# Substitutions in a nanobody against HUB1

The nanobody covers a patch of the ubiquitin-like modifier HUB1 where a helix lies beside a strand. The helix offers hydrophobic side chains among polar ones, and the strand offers backbone groups for hydrogen bonding.

Target sequence: MIEVIVNDRLGKKLRVKCLSTDSVGDLKKVLAVQLGTAHGKVALHKGGVNLKDHISLDDYEVHDGTYLELYYL

Starting nanobody: QVQLQESGGGLVQPGGSLRLSCIASGRTSSIFLVGWFRQVPGKERTFVSGIVWRSGITYYVNSVKGRFTISRDRAKNTVYLQMNSLKPEDTAVYYCAAGDEDRPDLYWGQGTQVTVSS

All structures and binding effects here come from computation, not from laboratory measurement. Numbering runs sequentially along each chain and follows no antibody scheme.

At the start, the binder's F32 and L33 (CDR1) and F37 and F47 (framework) gather around target V33 on the helix. In CDR2, I57 rests against target M1, K17, C18 and L19, while Y59 bridges strand and helix. Each variant is compared with the reference, the best design so far.

## V to R at position 52

This CDR2 substitution is predicted to be strongly affinity-enhancing. Valine only grazes target V30, whereas arginine packs against it and forms a salt bridge with target D22. The long, positive side chain probably suits this acidic loop residue. Binder T58 also gains a backbone hydrogen bond to target K17, though Y59 leaves target V16. The variant becomes the reference.

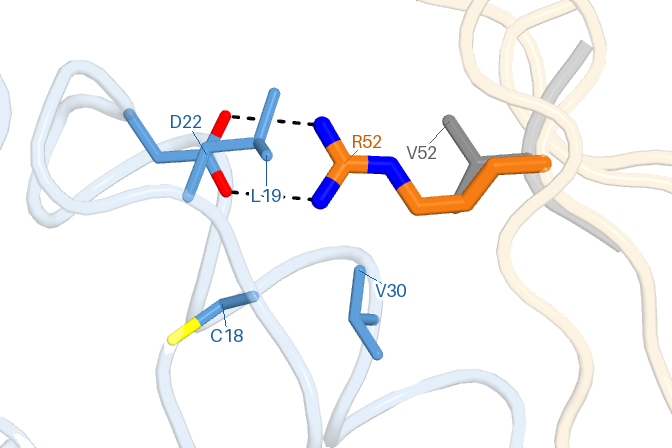
V to R at position 52 near target C18, L19, D22 and V30, with the old side chain gray, the new one orange and the target blue. In every panel, a dashed line is a polar contact in that particular model; a bond that most other predictions lack is treated as absent in the text.

## S to G at position 55, T to V at position 58

This variant behaves as a weaker binder in the model. Position 55 gives up its light touch on target L19, and position 58 loses its backbone bond to K17. Binder Y59 also slips from target Q34, and E101 loses a backbone bond to target K29. Either CDR2 substitution could be responsible.

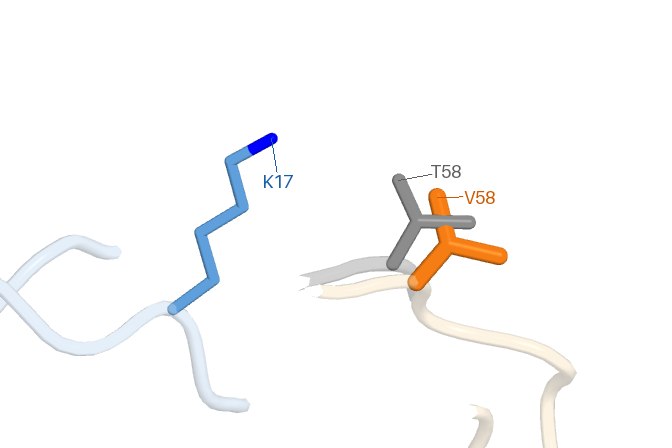
T to V at position 58, with target K17.

## Y to P at position 59

Proline here should make binding much weaker. Tyrosine hydrogen-bonds to the backbone of target K17 and packs against K17, V30 and Q34; proline holds no steady contact. The backbone bonds of binder T58 and E101 also vanish. Proline lacks an amide hydrogen and constrains the chain, which may disturb the fit along the strand.

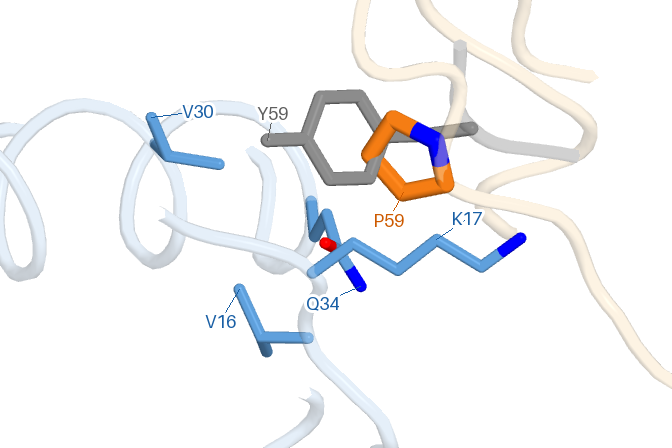
Y to P at position 59, with target V16, K17, V30 and Q34.

## R to K at position 103

Predicted binding is essentially unaffected. Both residues bond to target H39 through the CDR3 backbone, which plausibly makes the choice of positive side chain unimportant. The reference keeps arginine.

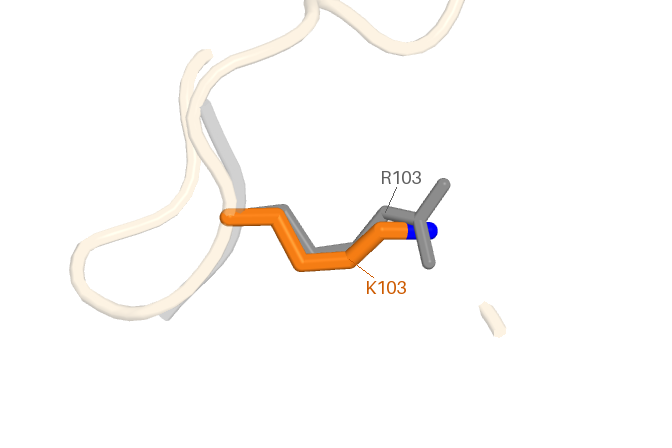
R to K at position 103, with no target residue close enough to draw.

## R to I at position 52, S to A at position 55

The pair is predicted to be strongly affinity-reducing. The model finds no reliable placement for the binder, so new contacts cannot be read. Isoleucine cannot form the salt bridge with target D22, a likely cause, although this variant does not separate the substitutions.

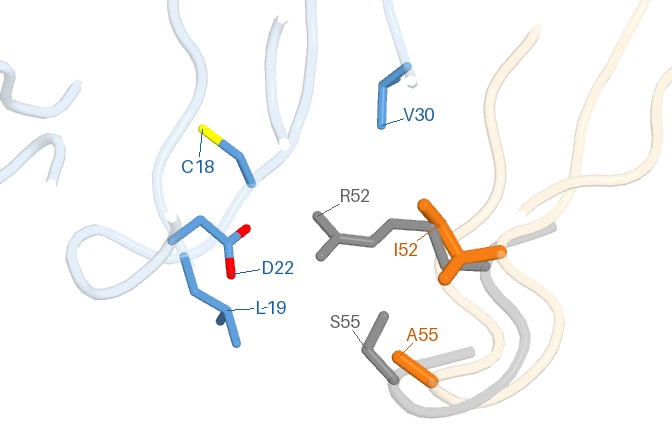
R to I at position 52 and S to A at position 55, with target C18, L19, D22 and V30.

## F to E at position 32, Y to H at position 59

This variant is modelled as a severely compromised binder, without a dependable pose. In the reference, F32 lies against target D26, K29 and V30. Glutamate could bring like charges together at D26, and histidine may be too small to span strand and helix as Y59 does.

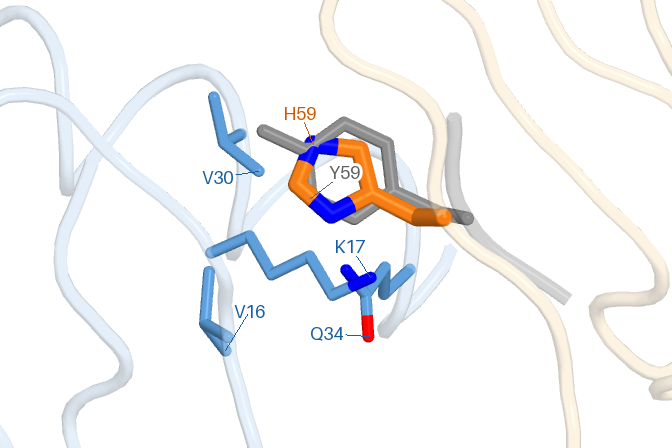
Y to H at position 59, with target V16, K17, V30 and Q34.

## Y to D at position 59, L to V at position 106

These substitutions should weaken binding. D59 keeps the hydrogen bond and packing with target K17 but no longer reaches V30 or Q34, and binder T58 loses its backbone bond. In CDR3, V106 packs against target V33, which leucine only brushes. The lost tyrosine ring may outweigh that gain.

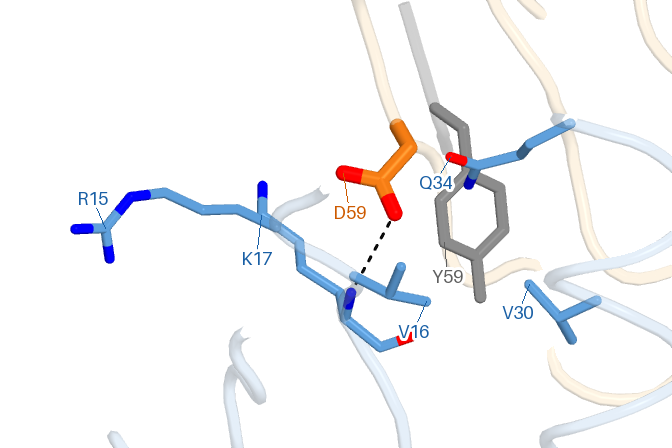
Y to D at position 59, with target R15, V16, K17, V30 and Q34.

## F to M at position 32, D to M at position 105

Predicted binding suffers. M32 keeps none of phenylalanine's steady contacts, while CDR3 position 105 trades a faint contact with target A38 for one with V33. Binder L33 and F37 also come away from the helix, suggesting that the hydrophobic cluster loosens, though neither substitution is tested alone.

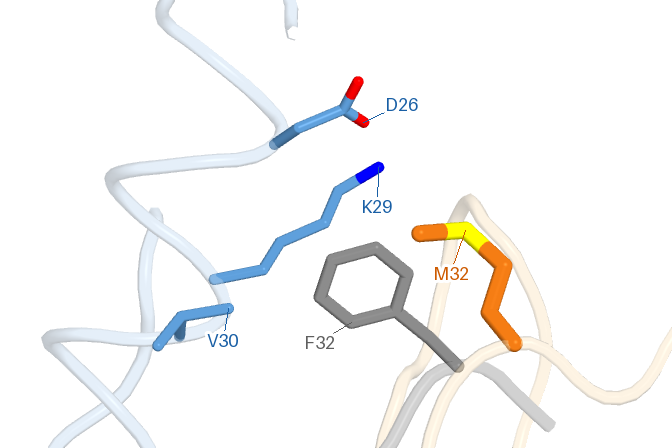
F to M at position 32, with target D26, K29 and V30.

## R to Q at position 52

The prediction marks glutamine as strongly affinity-reducing. It loses the salt bridge with target D22 and only skims K17 and V30. Binder I57 also leaves target L19, and E101 loses its bond to K29. A neutral polar group apparently cannot replace arginine.

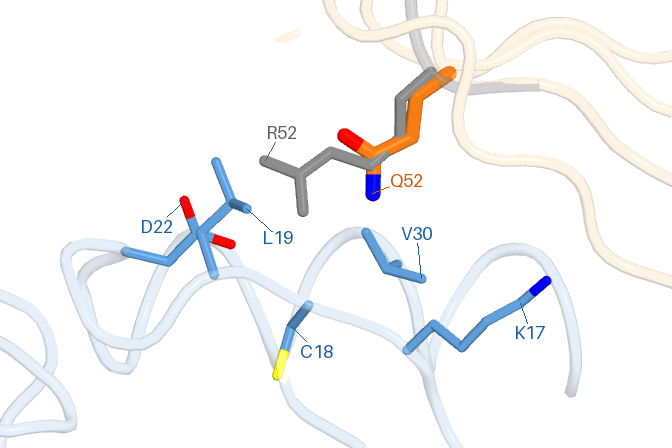
R to Q at position 52, with target K17, C18, L19, D22 and V30.

## S to G at position 55, Y to K at position 59

This variant is expected to be a far poorer binder, and its pose is too uncertain to interpret. Lysine removes the aromatic ring and could put positive charge near target K17, while glycine may loosen CDR2. Their shares in the loss are unknown.

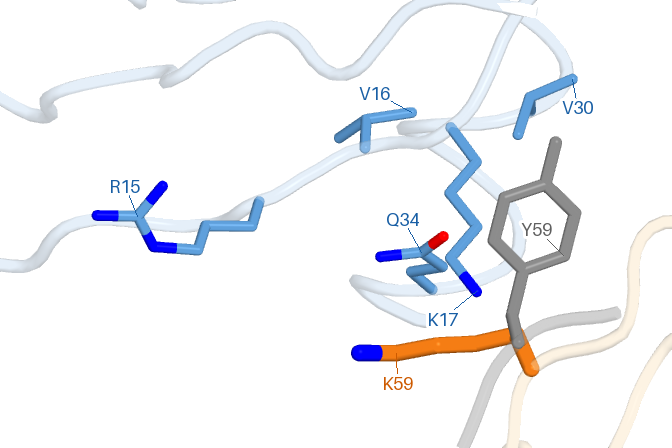
Y to K at position 59, with target R15, V16, K17, V30 and Q34.

## R to K at position 52

Lysine should make binding much weaker. It retains the salt bridge with target D22 but does not pack against V30. Binder I57 loses target C18 and E101 loses its bond to K29, although L106 gains helix-side contacts. Charge alone thus seems insufficient: arginine's longer reach and flat guanidinium group may seat the binder better.

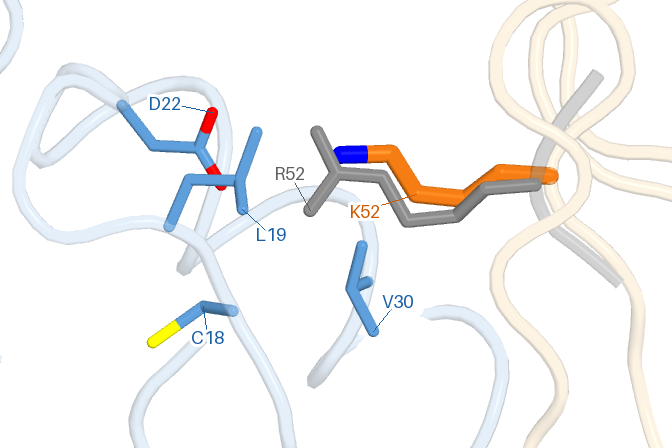
R to K at position 52, with target C18, L19, D22 and V30.

## R to Y at position 52, L to K at position 106

Computed binding suffers greatly, and no trustworthy pose emerges. Tyrosine offers bulk but no charge for target D22, while lysine introduces charge near hydrophobic target V33. Either could contribute.

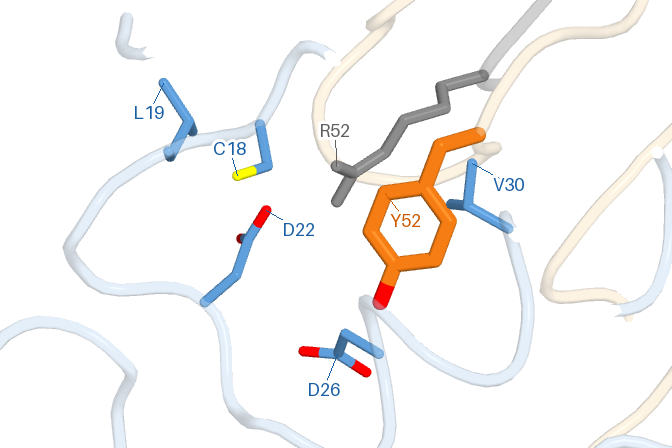
R to Y at position 52, with target C18, L19, D22, D26 and V30.

## F to N at position 32

This substitution is predicted to be strongly affinity-reducing. Of phenylalanine's partners, target D26, K29 and V30, asparagine only grazes K29. Binder I57 and Y59 also lose target C18 and Q34, respectively. Made alone, this change suggests that the broad ring on the helix steadies the wider interface.

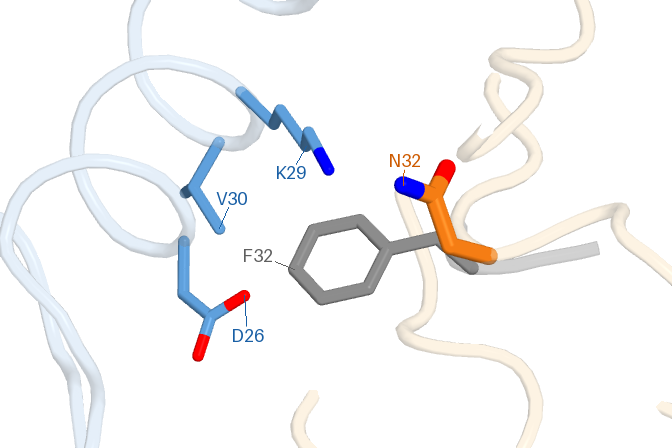
F to N at position 32, with target D26, K29 and V30.

## S to A at position 55, R to K at position 103

This variant behaves as an improved binder in the model. The contacts do not explain why: A55 brushes target L19 as serine does, position 103 loses its backbone bond to H39, and R52 stops packing against V30. Since K103 alone is predicted to be neutral, the gain probably comes from alanine or from the combination. Both carry forward into the new reference.

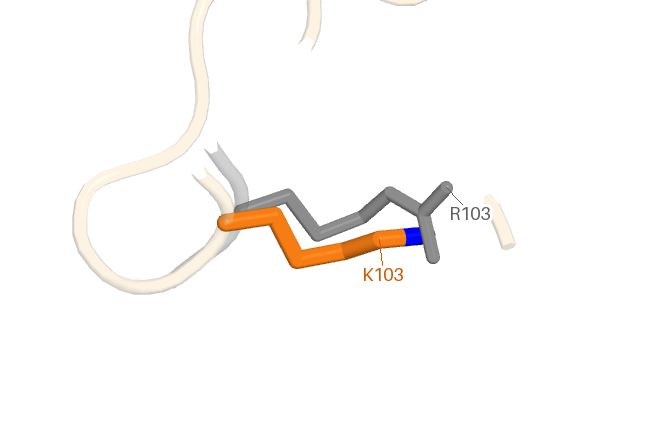
R to K at position 103, without any target residue near enough to show.

## G to K at position 99

Adding lysine here in CDR3 should make binding tighter. Glycine has no steady contact, whereas lysine packs against target K29, V33 and H39 and hydrogen-bonds to H39. Its long hydrocarbon stem probably fills unused space. Binder E101 gains a salt bridge with target K29, though it also nears the like charge of D26, and P104 leaves H39. This variant becomes the reference.

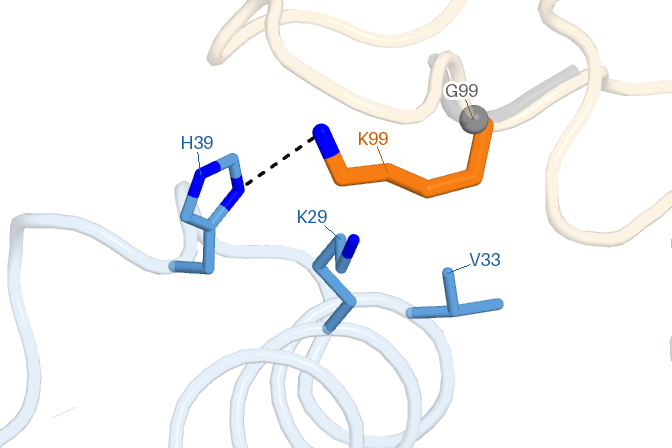
G to K at position 99, with target K29, V33 and H39.

## L to F at position 33, R to L at position 52

Predicted binding falls sharply, with no credible pose. L52 cannot pair with target D22, and F33 may crowd target V33, against which L33 packs. The effect of F33 alone is unknown, and the reference stays.

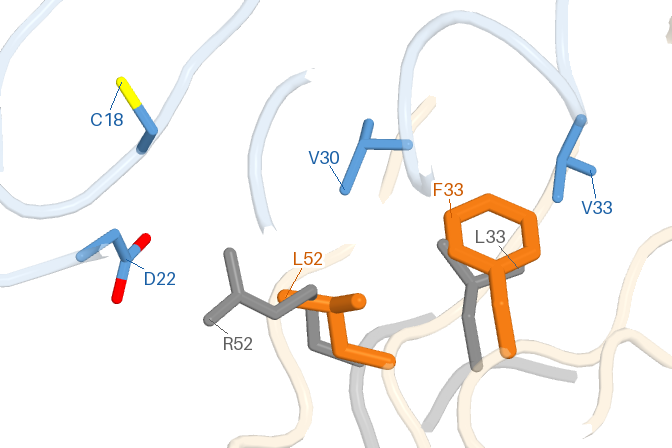
L to F at position 33 and R to L at position 52, with target C18, D22, V30 and V33.

## The resulting design and what HUB1 asks of a binder

The best design carries R52, A55, K99 and K103. It is predicted to bind far better than the starting nanobody, with a confidently modelled interface.

Final sequence: QVQLQESGGGLVQPGGSLRLSCIASGRTSSIFLVGWFRQVPGKERTFVSGIRWRAGITYYVNSVKGRFTISRDRAKNTVYLQMNSLKPEDTAVYYCAAKDEDKPDLYWGQGTQVTVSS

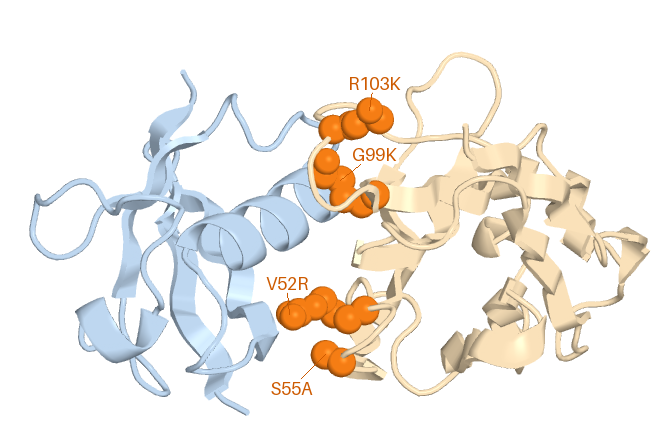
The final complex, with the target pale blue, the binder pale orange and side chains that differ from the start as orange spheres.

The predictions favor hydrophobic cover on the target helix: an aromatic F32 over D26, K29 and V30, and L33, F37 and F47 around V33. Along the target strand, they favor I57 packing, the T58 backbone bond to K17, and a Y59 that bonds to K17 while reaching V30.

Around this core, they favor arginine at binder position 52 for target D22, and the long side chain of K99 for target K29, V33 and H39, with binder E101 pairing with K29. A55 with K103 is also favored, for unclear reasons.

The predictions argue against replacing R52, even with lysine, and against a small polar residue at 32 or proline at 59. Every other variant that removes F32 or Y59 also fares worse, though each includes a second substitution.